Biochemist: The target is an acyl carrier protein from Microbacteriaceae: MTDVLLALKRIISTYSDLPSERVGEASTLAELDVDSIFAVELILEIEQLFGVRLSLDEIVADETLGMLADRIINHS

The starting binder is an antibody Fv: VH: QVQLQQSGPELVRPGASVKISCKASGYPIEYRPLNWVKQRPGQGLEWIGWILDKLGETKYNEKFKGKATLTVDKSSSTAFMQLSSLTSEDSAVYFCATYRLGRMAYWGQGTTVTVSS VL: DIVMTQAAFSNPVTLGTSASISCRSSKSVVSSNGKTQLYWYLQRPGQSPQLLIYRVSNLESGVPDRFSGSGSGTDFALRISRVEAEDVGVYYCGQNLEYRPTFGTGTKLELK

A model of the two together, with the target as the first chain:
């Protein structure tokens, strides 16, 4: 599990109050209840942790956490 | 080390307006909903509304529509609440507060507004 | 619209003993994705509110583990297992369903 994916799972688990086994690499952001308000906060958390500034349209509801992790890794 | 620092106490006349501020440090203010909460002397907490500048969204408790106006100046990292047509019912301590991952964990120190004739 | 109901005073407690504070919501505070949006705050005299417990039972960072939360549906409780002098203040429950929070009227913890 990449450091980026692990960090994303931790953020989502804290926000959603889900046990870590329910927050998987294949989980979509929609399944994890990532709404537009949380998406803005998630962008902030990602920038603070990884130095990567995503736009709001790069938080895609039908993409998985794994896909988001890859986007962060490949962003720079 | 998120901190919310509010403006000082206000003494105002009935019918006037007042604008109080909440300066955020430790995060860019436009990225988290910034709430305002009213507390009358010896009473509980009453949510006024929030503003999330990044989405251009403002939500109000219906009771405060027309009373409170929320704005943000991101260049100064400062949120504002204007209260209009002041009456004695508006005399209170007003808090700003924001979320960390869905929980209202950060609070300002409060601003006392006193409306006196 | 969701009314949070608390008694105005707790039963007075002796230092080092336990206290329990109840909260009832007028409607469910469970979001469509199953999160129970119930929170506990302490306001010490002359201070701003401090978050203690989020989403029923999660302890906020820096809050002593003598605080715990429980409940489900519309009935919730905060427990303090070994009350200390600094625990004196007013305890508010609150809900945050749909980012439209409402708060209880507060319960004052009193020492004997």
């Amino acid at each position: 599990m990449t450091d980026v994916l692990l960090a994303l799972k931790r953020i989502i688990s804290t926000y959603s109050d889900l046990p870590s086994e329910r927050v998987g690499e294949a989980s979509t952001l929609a399944e994890l209840d990532v709404d537009s308000i949380f998406a803005v906060e998630l962008i902030l958390e990602i920038e603070q942790l990884f130095g990567v500034r995503l736009s709001l349209d790069e938080i895609v509801a039908d993409e998985t956490l794994g896909m988001l992790a890859d986007r962060i890794i490949n962003h720079s | 080390q998120v901190q919310l620092q509010q403006s000082g106490p206000e003494l105002v006349r009935p019918g006037a307006s007042v604008k109080i501020s909440c300066k955020a440090s430790g995060y860019p203010i436009e990225y988290r909903p910034l709430n305002w909460v009213k507390q009358r002397p010896g009473q509980g907490l009453e949510w006024i509304g929030w503003i999330l500048d990044k989405l251009g969204e403002t939500k109000y408790n219906e009771k405060f529509k027309g009373k409170a106006t929320l704005t943000v100046d991101k260049s100064s990292s400062t949120a504002f609440m204007q209260l209009s047509s002041l009456t004695s019912e508006d005399s209170a301590v007003y808090f700003c507060a924001t979320y960390r991952l869905g929980r209202m964990a950060y609070w300002g120190q409060g601003t006392t507004v006193t409306v006196s004739s | 619209d969701i009314v949070m109901t608390q008694a105005a005073f707790s039963n007075p407690v002796t230092l080092g003993t336990s206290a329990s504070i109840s909260c009832r919501s007028s409607k469910s505070v469970v979001s469509s994705n199953g999160k129970t949006q119930l929170y506990w705050y302490l306001q010490r005299p002359g201070q701003s509110p401090q978050l203690l417990i989020y989403r029923v039972s999660n302890l906020e960072s820096g809050v002593p583990d003598r605080f715990s939360g429980s409940g489900s549906g519309t009935d919730f409780a905060l427990r303090i297992s070994r009350v200390e002098a600094e625990d004196v203040g007013v305890y508010y429950c609150g809900q945050n369903l749909e980012y439209r929070p409402t708060f209880g009227t507060g319960t004052k913890l009193e020492l004997k």

How does it sit?

Structural biologist: Its CDR loops cover the target helix running through Ile37, Val40, Glu41 and Leu44, and reach over to Thr14, Tyr15 and Asp17. H: and L: mark the heavy and light chains, each numbered sequentially, and unprefixed residues are the target's. All the structures and binding effects here come from computation, not measurement.

Biochemist: The first design combines H:Tyr31Ile, H:Leu52Val and H:Lys54Arg. In CDR-H1, the tyrosine lies against Val40, Ile43 and Leu44 and hydrogen-bonds to Arg53. In CDR-H2, the leucine touches Ile37 and the lysine Val40. Would dropping this design mean missing a better binder?

Structural biologist: No, predicted binding falls far below that of the parent, our best design so far. No reliable pose emerges. Two smaller side chains may leave the hydrophobic helix face poorly covered.

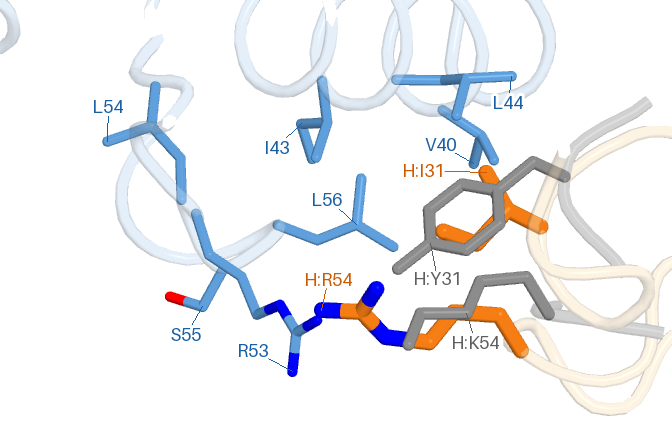
H:Tyr31Ile and H:Lys54Arg near Val40, Ile43, Leu44 and Arg53, with old side chains gray, new ones orange and target residues blue. Throughout, dashed lines are the polar contacts of just the one model drawn; only those that persist from model to model count as bonds in the text.

Biochemist: H:Tyr31Lys replaces the same ring, while H:Arg100Ser replaces a CDR-H3 arginine paired with Glu45. Is affinity lost or gained?

Structural biologist: The prediction is a large loss. The lysine keeps Leu44 and pairs with Glu47, but gives up Val40, Ile43 and Arg53. The serine only grazes Glu41, and H:Tyr27 leaves Leu44. One new salt bridge apparently cannot repay the lost packing and the old bridge.

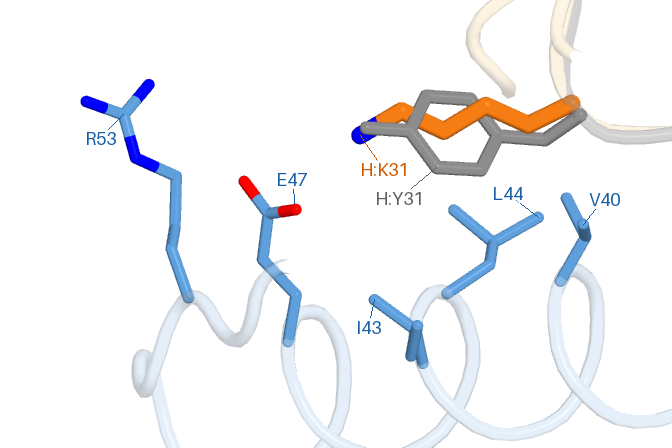
H:Tyr31Lys with Val40, Ile43, Leu44, Glu47 and Arg53.

Biochemist: What do H:Leu52Trp and H:Leu55Lys do to complex formation? Both leucines rest on Ile37, and H:Leu55 also meets Ser36 and Val40.

Structural biologist: It is predicted to be strongly disfavoured, with no dependable placement. Tryptophan may crowd the helix, and lysine would bring charge onto a greasy surface.

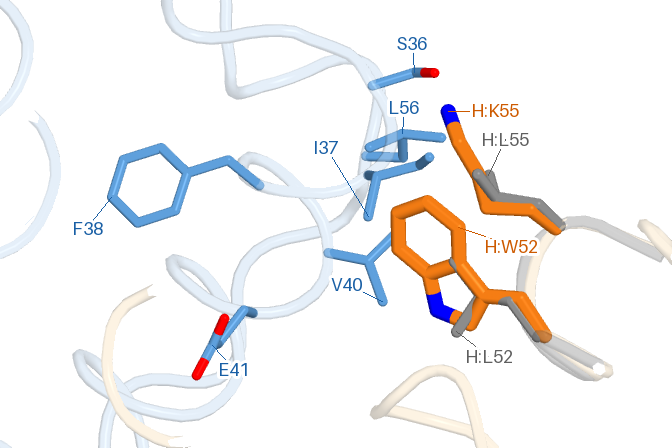
H:Leu52Trp and H:Leu55Lys overlaid on the parent's pose, near Ser36, Ile37 and Val40.

Biochemist: Next are H:Tyr99Thr, at a CDR-H3 residue that grazes Glu41, and L:Asn96Leu, at a CDR-L3 residue with no steady target contact. Better, worse or the same?

Structural biologist: Better in the prediction, so this becomes the parent. The threonine still only grazes Glu41, and the leucine makes no steady contact. L:Tyr99 gains packing on Asp35, while the hydrogen bonds from H:Tyr31 to Arg53 and from L:Arg55 to the Tyr15 backbone disappear. The contacts don't readily explain the gain.

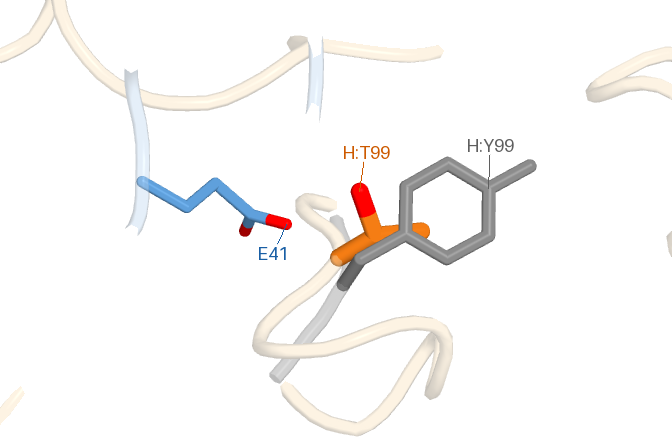
H:Tyr99Thr beside Glu41.

Biochemist: How is binding affected by H:Thr58Ser, H:Leu101Ile and L:Asn58Lys? The threonine has no steady contact, and the asparagine, in CDR-L2, brushes Asp17. The CDR-H3 leucine touches Phe38 and Glu45, with a backbone hydrogen bond to Glu41.

Structural biologist: Hardly at all, by prediction, so the parent stays. The isoleucine keeps that bond and Phe38, trading Glu45 for Thr14 and Tyr15. The lysine pairs with Asp17, and the serine stays clear. New contacts need not add up to a gain.

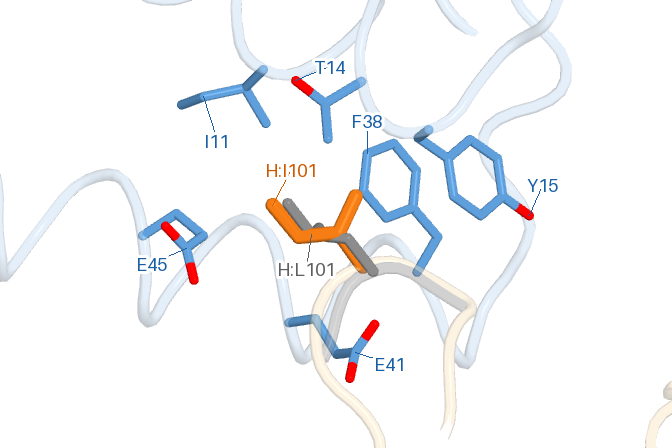
H:Leu101Ile among Thr14, Tyr15, Phe38, Glu41 and Glu45.

Biochemist: H:Leu101Ile and L:Asn58Lys return, now with H:Gly102Leu and L:Ser31Asp. The glycine just reaches Glu41, and the CDR-L1 serine has no steady contact. If I order this one, should I expect better or worse binding?

Structural biologist: Better, says the prediction, and all four edits carry forward. H:Leu102 nestles against Tyr15, Ile37, Phe38 and Glu41, and its backbone hydrogen-bonds to Glu41. H:Ile101 covers Thr14, Tyr15, Phe38 and Glu45, and L:Lys58 again pairs with Asp17. L:Asp31 sits near the like-charged Asp33, so I suspect the main benefit is leucine filling hydrophobic space that glycine leaves empty, though that edit isn't isolated.

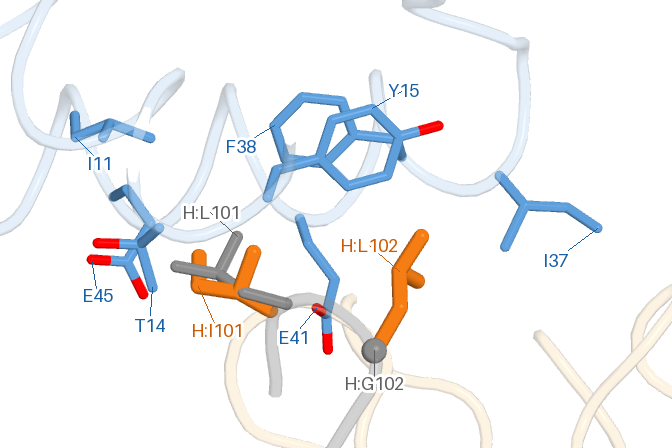
H:Leu101Ile and H:Gly102Leu with Thr14, Tyr15, Ile37, Phe38 and Glu41.

Biochemist: Now H:Glu30Asp, H:Pro33Ile, H:Trp50Arg and H:Leu52Ile. The glutamate skims Val40, the proline touches Glu41, the tryptophan Ile37, and the leucine Ile37 and Val40. Would I miss a better binder by skipping it?

Structural biologist: No, computed binding declines sharply, and the pose is uncertain. Putting arginine against hydrophobic Ile37 is a plausible cause, but replacing proline could also reshape CDR-H1.

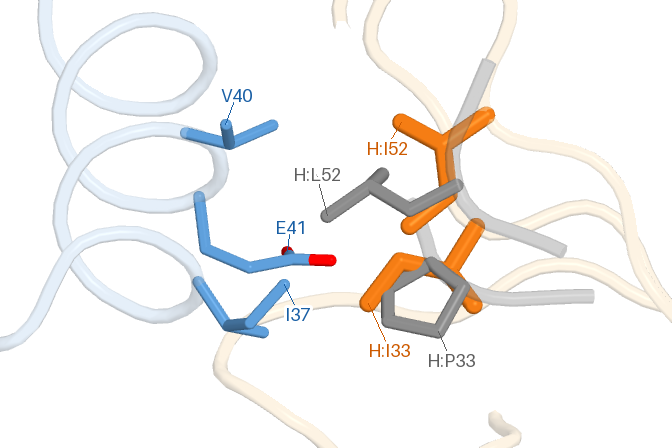
H:Leu52Ile and H:Pro33Ile near Ile37, Val40 and Glu41.

Biochemist: H:Leu52Ile also comes with L:Tyr54Lys and L:Tyr99Arg. The framework L:Tyr54 brushes Thr14, while L:Tyr99 in CDR-L3 lies on Ile37 and Asp35, hydrogen-bonding to the latter. Does affinity rise or fall?

Structural biologist: Modelled affinity falls a long way, leaving no trustworthy pose. Arginine might seem a good partner for Asp35, but the tyrosine offers both a hydrogen bond and a ring for Ile37, which may be hard to replace.

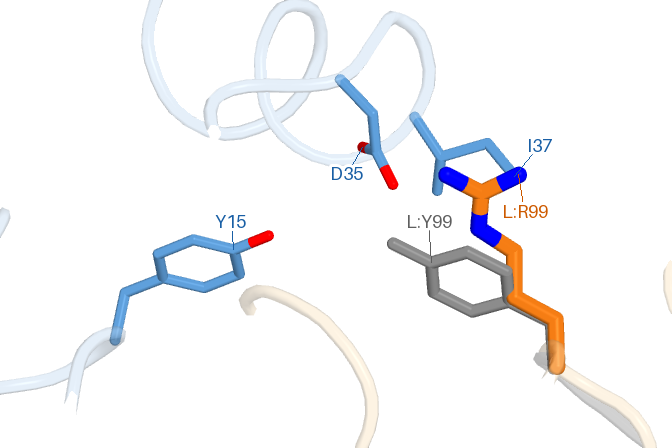
L:Tyr99Arg overlaid on the parent's pose, with Tyr15, Asp35 and Ile37.

Biochemist: Predict complex formation with H:Tyr31Gln, H:Leu52Phe and H:Ile101Val. These residues currently cover the patch around Leu44, the Ile37 and Val40 pair, and the Tyr15 and Phe38 region, respectively.

Structural biologist: It is predicted to be heavily disfavoured, and the contacts can't be read reliably. Glutamine is polar, phenylalanine bulkier and valine shorter, so each could spoil a hydrophobic fit.

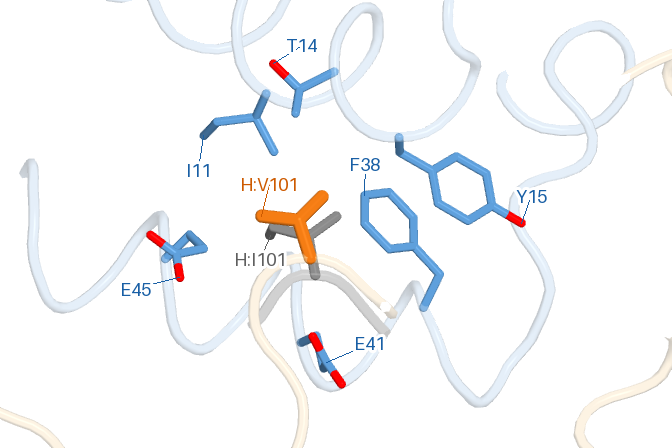
H:Ile101Val with Thr14, Tyr15, Phe38 and Glu45.

Biochemist: Take H:Tyr31Lys, H:Arg32Lys, H:Leu102Met and L:Lys35Phe. The tyrosine and arginine both touch Leu44, the arginine also Glu41, and the leucine lies by Tyr15 and Phe38. L:Lys35 rests on Tyr15 and pairs with Asp33. How does it compare with the parent?

Structural biologist: Much worse in the model, with no convincing pose. Losing the ring at H:31 and the salt bridge to Asp33 could both matter, so methionine can't be judged separately.

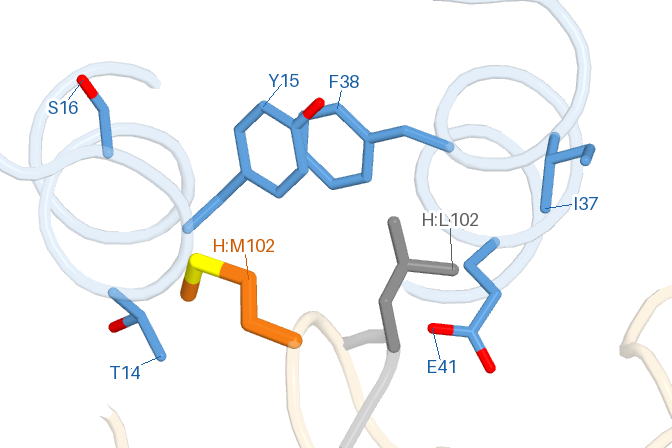
H:Leu102Met overlaid on the parent's pose, among Tyr15, Ile37, Phe38 and Glu41.

Biochemist: What happens to binding with H:Glu57Val and H:Leu102Phe? The CDR-H2 glutamate grazes Ile37, and the leucine contacts Tyr15, Ile37, Phe38 and Glu41.

Structural biologist: It is predicted to suffer badly. The valine makes no steady contact. The phenylalanine keeps Tyr15 and Phe38 but loses Ile37 and Glu41, backbone hydrogen bond included. H:Arg32 and H:Pro33 also stop packing on Glu41, and H:Leu52 on Val40, as though the larger ring props the antibody off the helix.

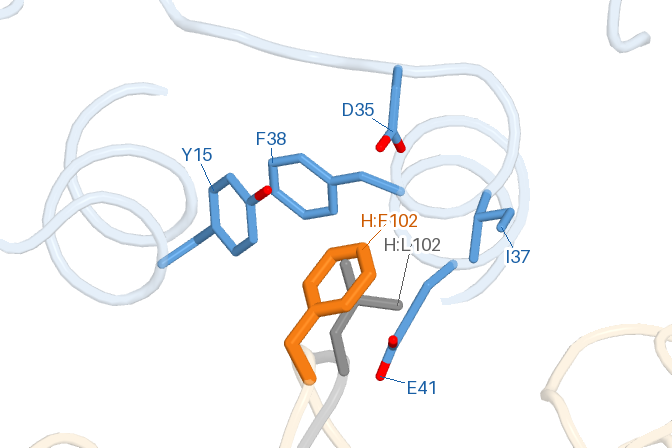
H:Leu102Phe with Tyr15, Ile37, Phe38 and Glu41.

Biochemist: I'm weighing an order for H:Tyr31Phe, H:Leu34Met and L:Pro101Ser. The tyrosine lies on Val40, Ile43, Leu44 and Arg53, and the other two have no steady target contact. Does binding improve or drop?

Structural biologist: Predicted binding improves, making this the parent. Phenylalanine keeps the same partners, suggesting that the ring matters and the hydroxyl is dispensable. The methionine and serine stay off the target. L:Arg55 gains a hydrogen bond to the Ser16 backbone, and H:Leu102 loses Ile37. The credit could belong to any of the edits.

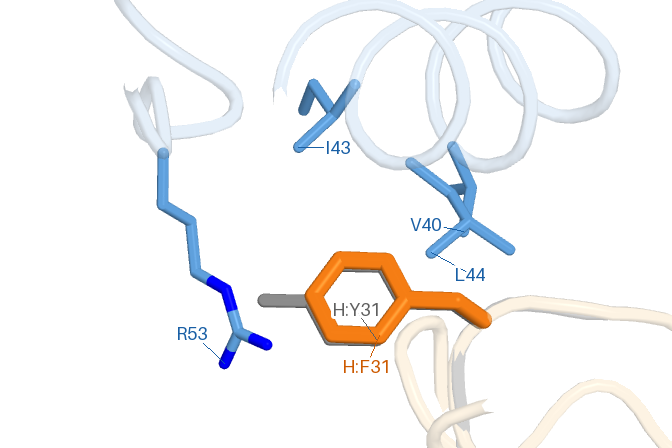
H:Tyr31Phe against Val40, Ile43, Leu44 and Arg53.

Biochemist: Next come H:Phe31Tyr, H:Thr99Asn, H:Ile101Leu and H:Leu102Gly. The phenylalanine covers the patch just described, the threonine now hydrogen-bonds to Glu41, and the other two lie against Tyr15 and Phe38. Would leaving it out cost me a better binder?

Structural biologist: No, binding is expected to decline. Tyrosine keeps the ring's contacts, but asparagine loses the hydrogen bond, H:Leu101 misses Tyr15, and glycine only skims Tyr15 and Glu41. H:Arg32 gains salt bridges to Glu41 and Glu45, which apparently don't make up for the looser CDR-H3 fit.

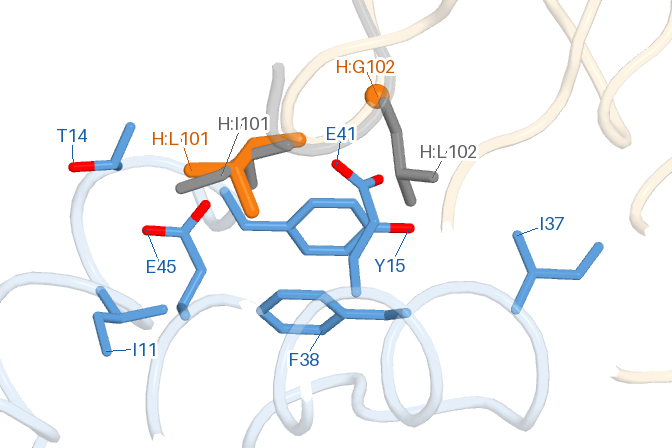
H:Ile101Leu and H:Leu102Gly with Thr14, Tyr15, Phe38 and Glu41.

Biochemist: H:Gly26Ser changes a CDR-H1 residue with no steady contact, and L:Thr36Val a CDR-L1 residue that brushes Asp17. A gain or a loss?

Structural biologist: A loss of predicted affinity. Neither position changes its contacts, though H:Leu102 regains Ile37 and H:Leu55 loses its contact with Leu56. The cause is unclear, perhaps a shift in loop shape.

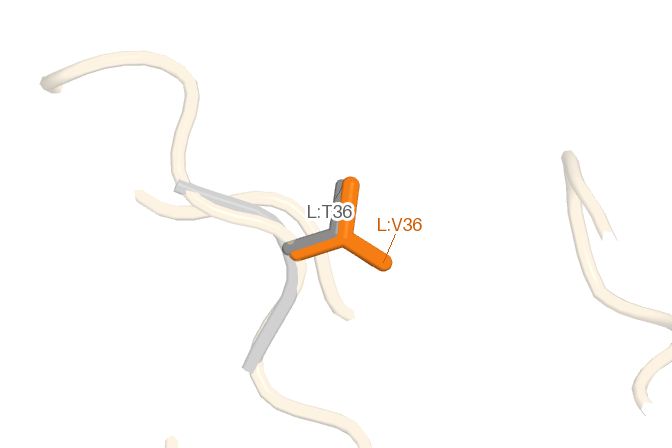
L:Thr36Val, with no target residue near enough to draw.

Biochemist: How does the complex fare with H:Leu52Tyr, H:Leu55Thr and L:Tyr54His? Both leucines touch Ile37 and Val40, H:Leu55 also Ser36 and Leu56, and the tyrosine skims Thr14.

Structural biologist: Its formation is predicted to be far less favourable, with no settled pose. Both heavy-chain edits bring hydroxyls to a nonpolar surface and alter the shape presented to it, which may explain the drop.

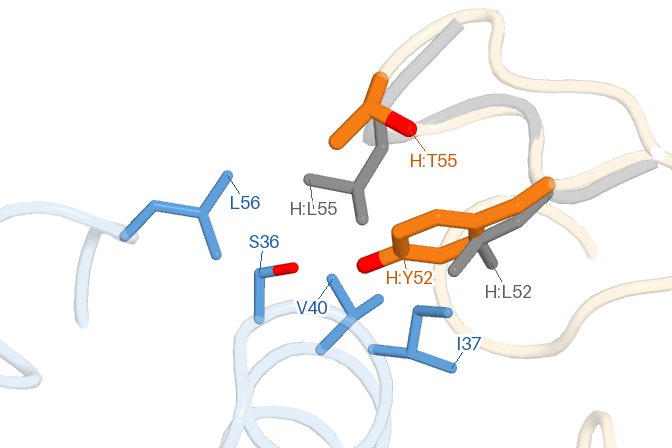
H:Leu55Thr and H:Leu52Tyr overlaid on the parent's pose, near Ser36, Ile37, Val40 and Leu56.

Biochemist: And H:Arg100Trp, H:Arg103Lys and L:Tyr99Pro? The CDR-H3 arginines only graze Glu41 and Thr14, respectively, while the tyrosine holds Asp35 and Ile37. Better, worse or level?

Structural biologist: Far worse by prediction, and no pose can be trusted. Proline cannot supply the tyrosine's hydrogen bond or its reach, though the CDR-H3 edits may contribute too.

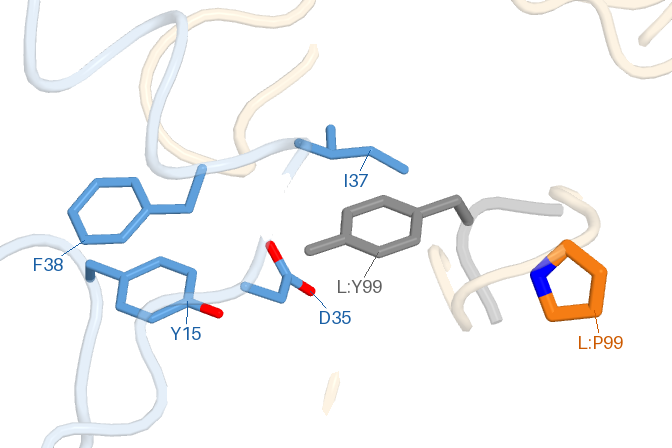
L:Tyr99Pro overlaid on the parent's pose, with Tyr15, Asp35, Ile37 and Phe38.

Biochemist: How does binding respond to H:Arg32Asp, L:Asn33Leu and L:Thr36Asp? The arginine lies on Glu41 and Leu44, the CDR-L1 asparagine on Asp33, and the threonine just reaches Asp17.

Structural biologist: Very negatively in the model, which finds no credible pose. Both new aspartates would face acidic target residues, so repulsion is a likely reason.

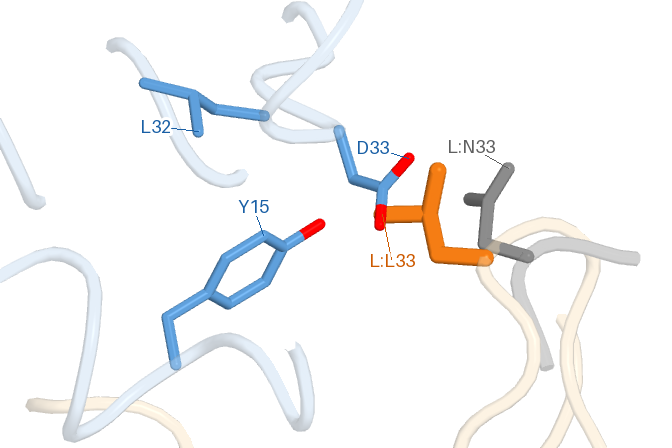
L:Asn33Leu overlaid on the parent's pose, near Tyr15, Leu32 and Asp33.

Biochemist: Is H:Phe31Ile with L:Asn33Arg worth ordering? The ring spans Val40, Ile43, Leu44 and Arg53, and the asparagine touches Asp33.

Structural biologist: No, predicted binding drops steeply, and the placement is unreliable. Arginine looks complementary to Asp33 but may not fit, and isoleucine probably can't cover what the ring does.

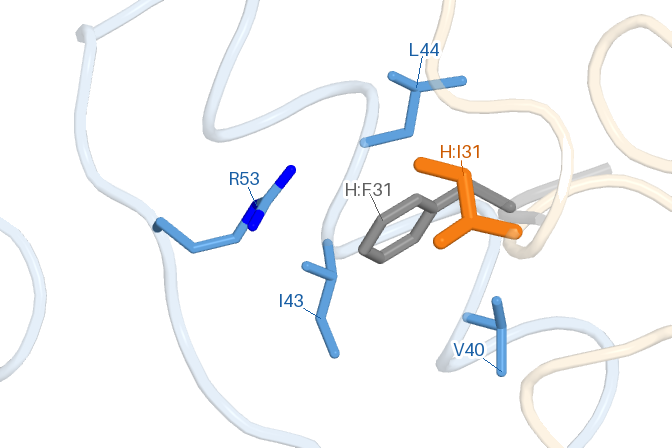
H:Phe31Ile with Val40, Ile43, Leu44 and Arg53.

Biochemist: Which design comes out best overall?

Structural biologist: The one that adds H:Tyr31Phe, H:Leu34Met and L:Pro101Ser. It also inherits H:Tyr99Thr, H:Leu101Ile, H:Gly102Leu, L:Ser31Asp, L:Asn58Lys and L:Asn96Leu. It is predicted to bind far better than the start, with a confidently modelled interface.

Its sequence is: VH: QVQLQQSGPELVRPGASVKISCKASGYPIEFRPMNWVKQRPGQGLEWIGWILDKLGETKYNEKFKGKATLTVDKSSSTAFMQLSSLTSEDSAVYFCATTRILRMAYWGQGTTVTVSS VL: DIVMTQAAFSNPVTLGTSASISCRSSKSVVDSNGKTQLYWYLQRPGQSPQLLIYRVSKLESGVPDRFSGSGSGTDFALRISRVEAEDVGVYYCGQLLEYRSTFGTGTKLELK

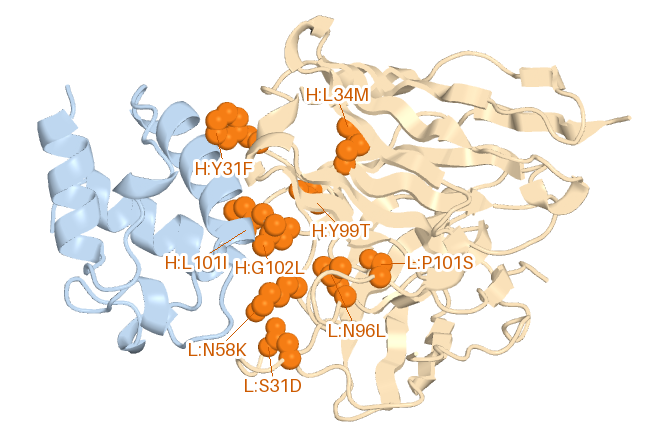
The whole final complex, with the target pale blue, the binder pale orange and side chains that differ from the start as orange spheres.

Biochemist: So what does this target want from a binder?

Structural biologist: The predictions favor closely fitted hydrophobic side chains, edged by polar ones. That means an aromatic ring at H:31 over Val40, Ile43 and Leu44, and H:Trp50, H:Leu52 and H:Leu55 around Ile37. In CDR-H3, they favor aliphatic H:Ile101 and H:Leu102 against Tyr15 and Phe38, with both backbones and H:Thr99 hydrogen-bonding to Glu41. At the edges, L:Tyr99 serves both Asp35 and Ile37, H:Arg32 lies along Glu41, and the basic L:Arg55 and L:Lys58 meet Asp17.

They argue against losing the ring at H:31 or L:99, replacing the CDR-H2 leucines, putting glycine or phenylalanine at H:102, adding acids opposite Glu41 or Asp17, and trading packing for salt bridges. Since the edits always come in groups, each single-position preference remains an inference.